Q: The target is Pyridoxamine 5'-phosphate oxidase putative domain-containing protein: MSLGDDKYLLLTTFRRNGTPVPTPVWAVRRGGTIYAWSAADAGKVKRIRNNADVTIAPCDFRGNPTGDSAPARAKVLDERASEEARHLIGRKYGLVGKITLLGSRIRRGRTGTVGIEITET

The starting binder is a nanobody, numbered sequentially along its chain: EVQLLESGGGEVQPGGSLRLSCAASGFTLSRRLMSWYRQAPGKQREWVSHIEHSDTAGYAESVKGRFTISRDNAKNTLYLQMSSLRAEDTAVYYCARVLELDGIPLDVWGQGTLVTVKP

This is the structural model for those sequences.
């Protein structure tokens, strides 16, 4: 199973001083690229904009890793690409995913969440 | 209850070595990213090193080549081997499990152990 195929991905982003901050995310793999979804104002988004170098590992919903980590680069997507990422997430996570995406759109608006593109390095 | 307890601090001459220990209880240390931080008097707490569950480790530039992070899974204990110690390494050293779930920090910190490198 390739990274991004498991139910959850542990995305570790870094503060400017090097502090690692691991966060479980929903993610979907399409081809050689992984797409994740996040609130636009989340700390992980700020950290990625400052430092695109991250690590990824499969994990459970509490963030316990279930496999080895790998280095990757992350990129916060523009609105058009974020909508495509949200669609892929909705397909992967079924009814729960679609309800969660809808609820988030109602609370935050279309631009209140973003996609994150992740490529293993 | 999740707890971390550091030990192994003390006074040391410049160029000397110390090994810090961090005993974990209430969780399996080997399944988590674990970190060491330090705080010198009058300064902000700074990251020193981390080790991922896969044994991949990272180090602050100021300690690379001098410090080694490791763990003993059977003892549920994290270590920091410090060598070639310098006066600027004087600080209280903390181990931590840093984790963010749904935007909420769930960090666990130890009480700290003092390392003093004589001038």

A: All structures and binding changes here are computed predictions, not laboratory measurements.

Q: Do the binder replacements Arg32 to Tyr and Leu101 to Ile together favour or disfavour binding?

A: They are predicted to disfavour it. Originally, Arg32 in CDR1 hydrogen-bonds to the target's Asn64 and Gly63 backbone, while Leu101 in CDR3 rests against target Pro24. The mutant cannot be placed reliably, and neither replacement can be blamed alone. The start remains the running best.

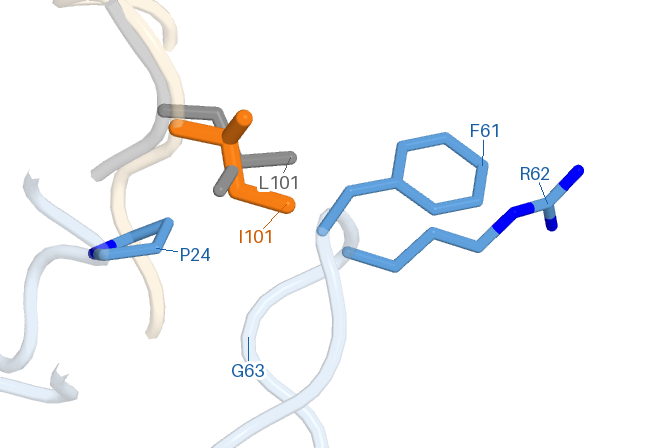
Leu101 to Ile, old side chain gray and new orange, with target Pro24, Phe61, Arg62 and Gly63 in blue. The close-ups each come from a single predicted structure, whose polar contacts are dashed; a bond that most other predictions lack is treated as absent in the text.

Q: What consequence does Ser35 to Asp have?

A: Predicted binding becomes much weaker. Ser35 in CDR1 only grazes target Pro20, and the mutant's position is uncertain. A charge may be costly beside that nonpolar ring.

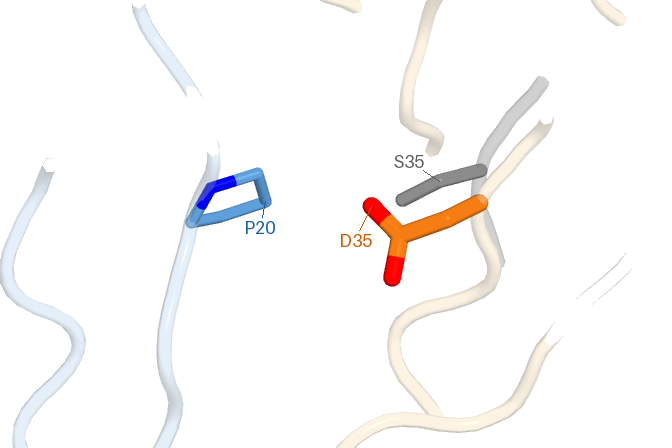
Ser35 to Asp, with target Pro20.

Q: Briefly: His53 to Ser plus Thr56 to Arg, and binding?

A: A large predicted improvement, making this the running best. In CDR2, His53 lies against target Pro65 and hydrogen-bonds to the Gly67 backbone; Ser53 bonds to the backbone of target Ser69 instead. Thr56 brushes target Ser69, whereas Arg56 brushes target Thr55 and Pro71.

Elsewhere, binder Arg32, Leu99 and Glu100 gain packing against target Pro65, Gly63 and Thr23 respectively, while binder Leu33 loses target Pro22. The interface may settle more snugly, though the credit belongs to the pair.

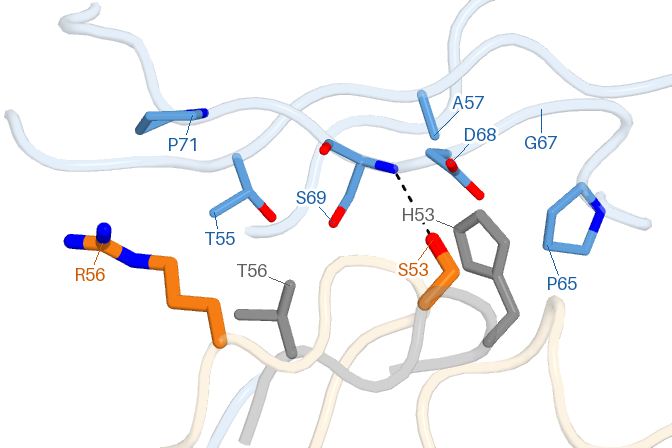
His53 to Ser and Thr56 to Arg, with target Thr55, Pro65, Gly67, Ser69 and Pro71.

Q: Tell me whether Glu52 to Leu with Leu101 to Tyr affects binding.

A: It seems to: modelled binding weakens sharply. Glu52 in CDR2 hydrogen-bonds to target Thr55 and Ser69, which leucine's side chain cannot do, and tyrosine may crowd target Pro24. With no dependable arrangement for the mutant, either could be responsible.

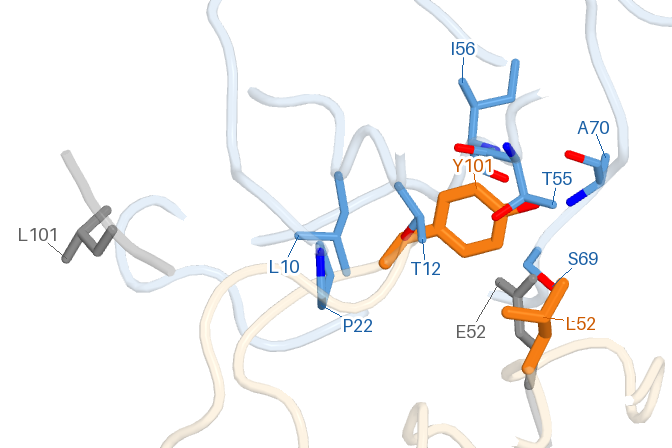
Glu52 to Leu and Leu101 to Tyr, overlaid on the earlier pose, with target Pro22, Thr55 and Ser69.

Q: What does Leu99 to Phe do to affinity?

A: It greatly lowers predicted affinity. Leu99 in CDR3 sits against target Gly63, and phenylalanine also reaches Pro22 and Pro24. Binder Glu100 gains a backbone hydrogen bond to target Thr23. However, binder Arg32 and His50 lose their packing with target Pro65 and Phe14, and binder Glu52 loses its bond to target Thr55. The ring seems to gain local contact at the expense of the other loops.

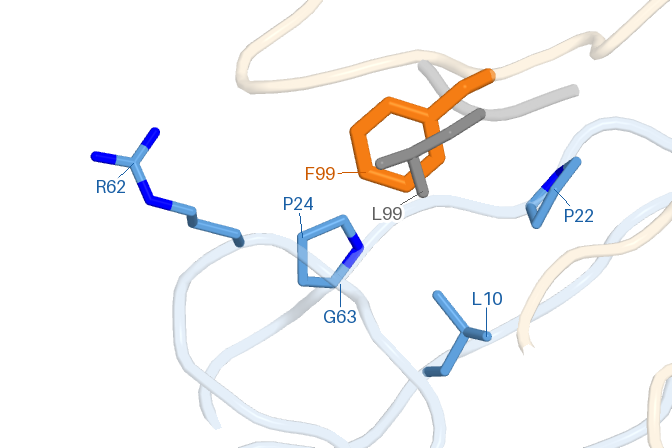
Leu99 to Phe, with target Pro22, Pro24 and Gly63.

Q: Indicate whether Arg32 to Trp raises, lowers or preserves binding.

A: It lowers computed binding substantially. Arg32 hydrogen-bonds to target Asn64 and leans on Pro65. Tryptophan's contacts are uncertain, but its double ring may be too bulky there.

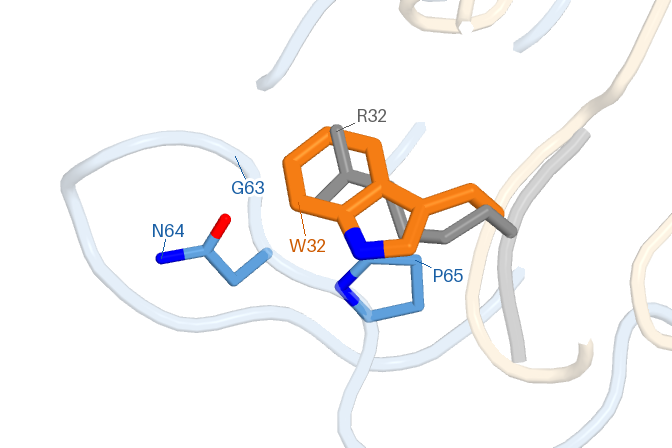
Arg32 to Trp, overlaid on the earlier pose, with target Gly63, Asn64 and Pro65.

Q: Comment on whether Leu33 to Gly with Leu101 to His favours or disfavours binding.

A: The prediction strongly disfavours it. These leucines cover target Pro20 and Pro24 respectively, and the mutant finds no clear placement. Glycine removes one hydrophobic side chain and histidine makes the other polar; either might matter.

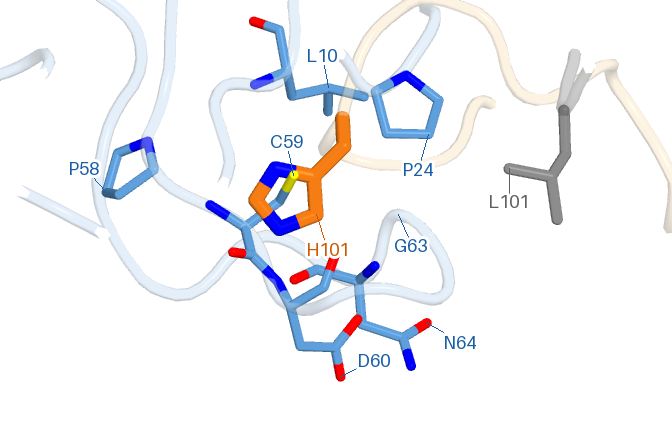
Leu101 to His, overlaid on the earlier pose, with target Leu10, Pro24 and Gly63.

Q: What follows from Val98 to Ala?

A: Binding is expected to become far weaker. Val98 in CDR3 meets target Pro22. Alanine may be too short to reach it, although the mutant's geometry is unresolved.

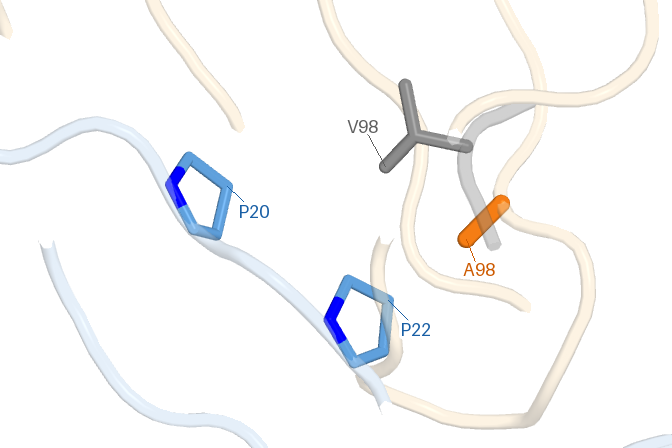
Val98 to Ala, overlaid on the earlier pose, with target Pro20 and Pro22.

Q: Briefly: Arg31 to Met plus Arg32 to Trp?

A: They severely impair predicted binding, leaving no trustworthy pose. Methionine cannot keep the salt bridge from Arg31 in CDR1 to target Asp68. But tryptophan, replacing the arginine at target Asn64 and Pro65, already fares badly alone, so the bridge's value is unknown.

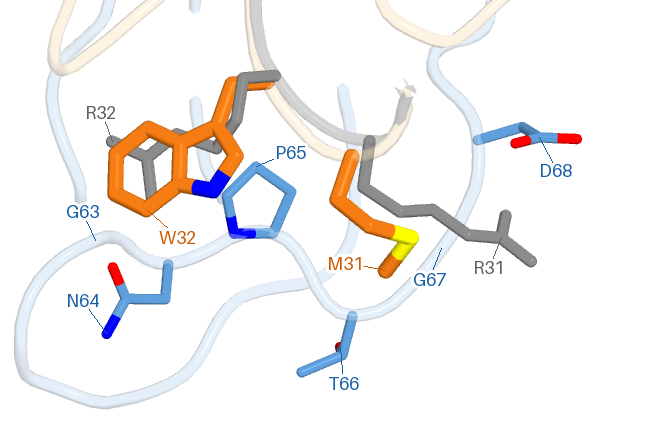
Arg31 to Met and Arg32 to Trp, overlaid on the earlier pose, with target Asn64, Pro65 and Asp68.

Q: Does Ser53 to Thr with Glu100 to Asn affect binding?

A: Apparently: computed binding weakens greatly. Glu100 forms a salt bridge with target Arg47, lies along Val21 and Thr23, and bonds backbone to backbone with Pro22. Asparagine lacks its charge, while threonine's extra methyl could disturb the bond to target Ser69. The new contacts are unclear, and the effects cannot be separated.

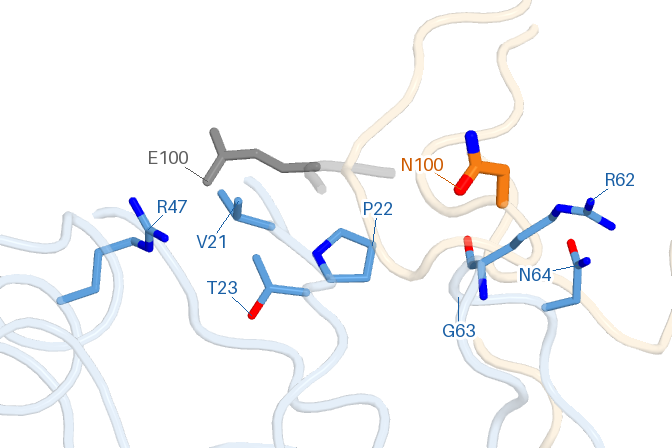
Glu100 to Asn, overlaid on the earlier pose, with target Val21, Pro22, Thr23 and Arg47.

Q: What does Val98 to Phe do to affinity?

A: Predicted affinity falls steeply, and the binder has no settled position. Since alanine also fares poorly, the space beside target Pro22 seems to suit something valine-sized.

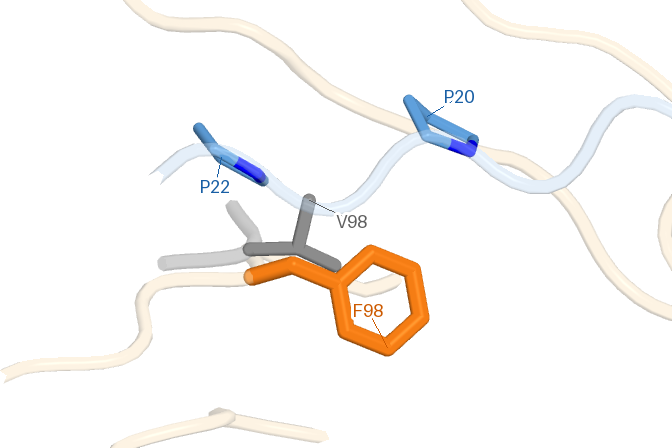
Val98 to Phe, with target Pro20 and Pro22.

Q: Does Leu33 to Pro raise, lower or preserve binding?

A: It lowers modelled binding a great deal. Leu33 in CDR1 covers target Pro20. Proline offers less reach and may distort the backbone, though no reliable complex confirms this.

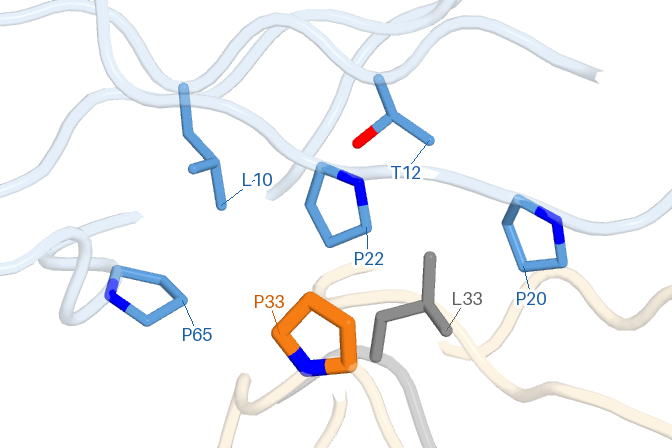
Leu33 to Pro, with target Thr12, Pro20 and Pro22.

Q: Does Leu33 to Glu favour or disfavour binding?

A: It heavily disfavours predicted binding. The mutant's placement is doubtful, but a carboxylate is probably a poor substitute for leucine against target Pro20.

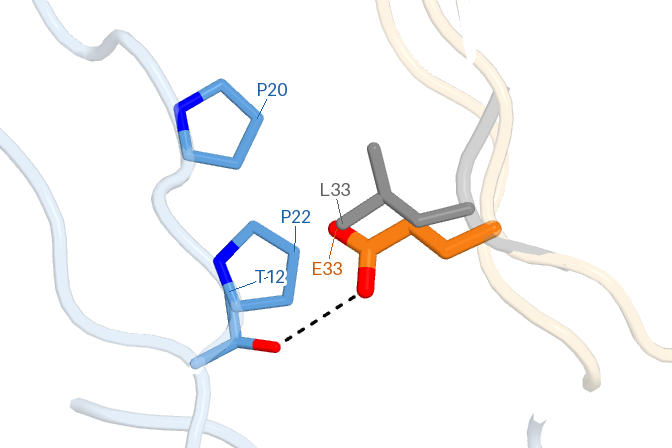
Leu33 to Glu, with target Thr12, Pro20 and Pro22.

Q: What consequence does Arg56 to Val have?

A: Computed binding becomes much weaker, with no convincing pose. Arg56 only skims target Thr55 and Pro71, so its contacts do not explain so large a loss.

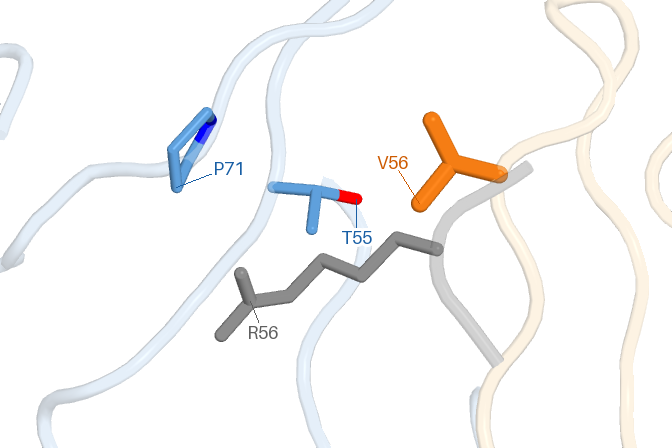
Arg56 to Val, with target Thr55 and Pro71.

Q: Briefly: Arg32 to Tyr alone, and binding?

A: It improves predicted binding and joins the running best. Tyrosine keeps arginine's hydrogen bond to target Asn64 and its contact with Pro65, and adds packing against Asn64. A single ring may fit where tryptophan's two do not. This casts suspicion on Leu101 to Ile in the first mutant, although CDR2 differs there too.

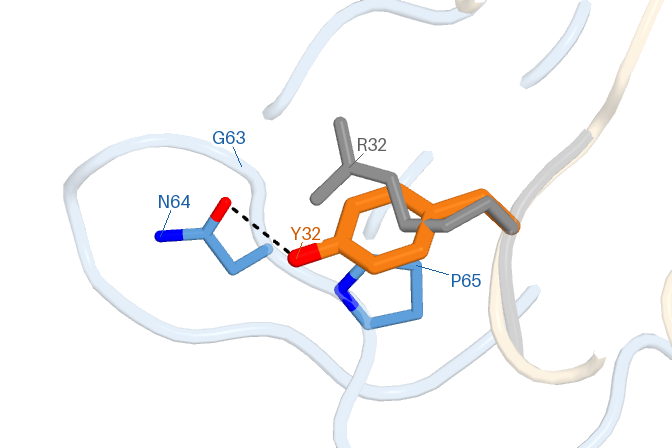
Arg32 to Tyr, with target Gly63, Asn64 and Pro65.

Q: Tell me whether Val98 to Phe affects binding in this new background.

A: It seems to: modelled binding again weakens drastically. Valine's contact with target Pro22 gives way to an uncertain arrangement, suggesting that the ring still lacks room.

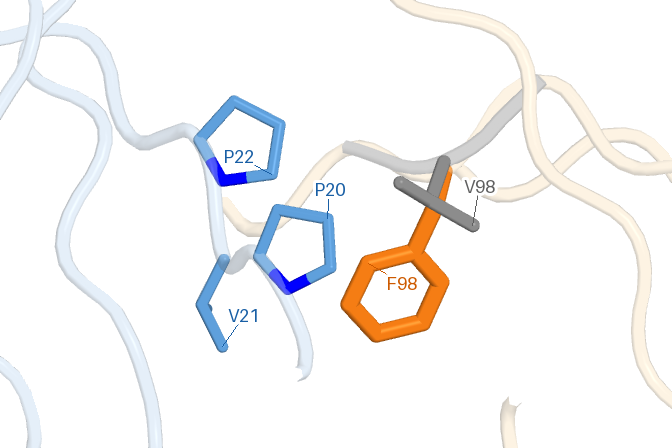
Val98 to Phe, with target Pro20, Val21 and Pro22.

Q: What do Glu52 to Leu and Ser54 to Thr do to affinity?

A: They sharply lower expected affinity. Glu52 and Ser54 both hydrogen-bond to target Ser69, and Glu52 also to target Thr55. The mutant cannot be positioned with confidence. Both mutants carrying Leu52 fare badly, which hints that this polar network matters, but neither isolates the replacement.

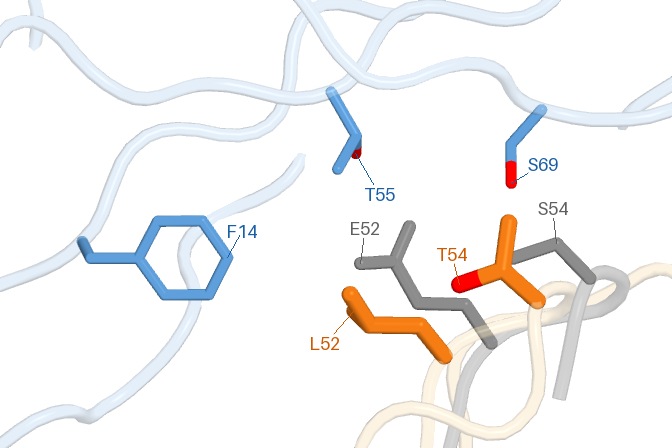
Glu52 to Leu and Ser54 to Thr, with target Phe14, Thr55 and Ser69.

Q: Indicate whether Leu106 to His raises, lowers or preserves binding.

A: It raises predicted binding and is kept. Neither side chain at this CDR3 position touches the target consistently, so the contacts leave the gain unexplained.

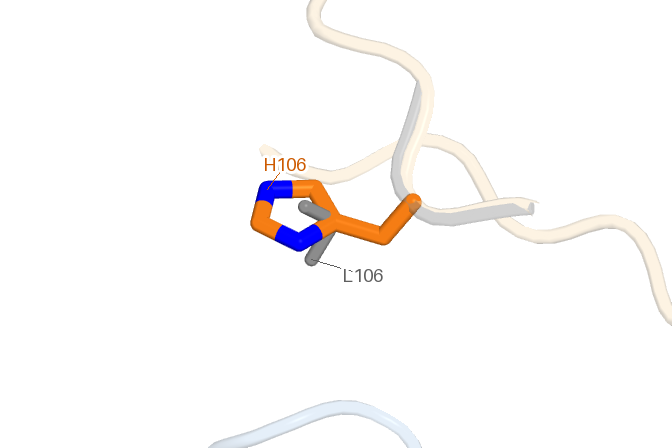
Leu106 to His, with no target residue near enough to draw.

Q: Which design is best overall?

A: The one combining Arg32 to Tyr, His53 to Ser, Thr56 to Arg and Leu106 to His, with a confidently modelled interface and far better predicted binding than the start: EVQLLESGGGEVQPGGSLRLSCAASGFTLSRYLMSWYRQAPGKQREWVSHIESSDRAGYAESVKGRFTISRDNAKNTLYLQMSSLRAEDTAVYYCARVLELDGIPHDVWGQGTLVTVKP

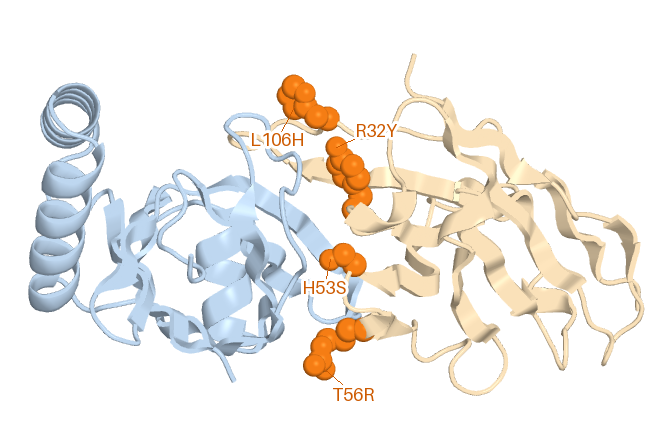
The final complex, target pale blue and binder pale orange, with side chains that differ from the start as orange spheres.

Q: What does this target want from a binder?

A: The predictions favour nonpolar cover for its proline-rich strand: binder Leu33 on target Pro20, Val98 and Leu99 on Pro22, and Leu101 on Pro24. The binder's framework Trp47 lies along target Asn17 to Pro20, and its His50 meets target Phe14 and Pro20.

Around that patch, they favour polar partners. Binder Glu100 pairs with target Arg47, binder Glu52, Ser53 and Ser54 hydrogen-bond to target Ser69, and binder Tyr32 both bonds to and rests against target Asn64. Arginine is preferred to valine at binder position 56, beside target Pro71, and histidine to leucine at 106.

They disfavour acidic side chains at binder positions 33 and 35, proline at 33, tryptophan at 32, alanine at 98, and phenylalanine at 98 or 99. Along the target's prolines, a close fit appears to count for more than added bulk.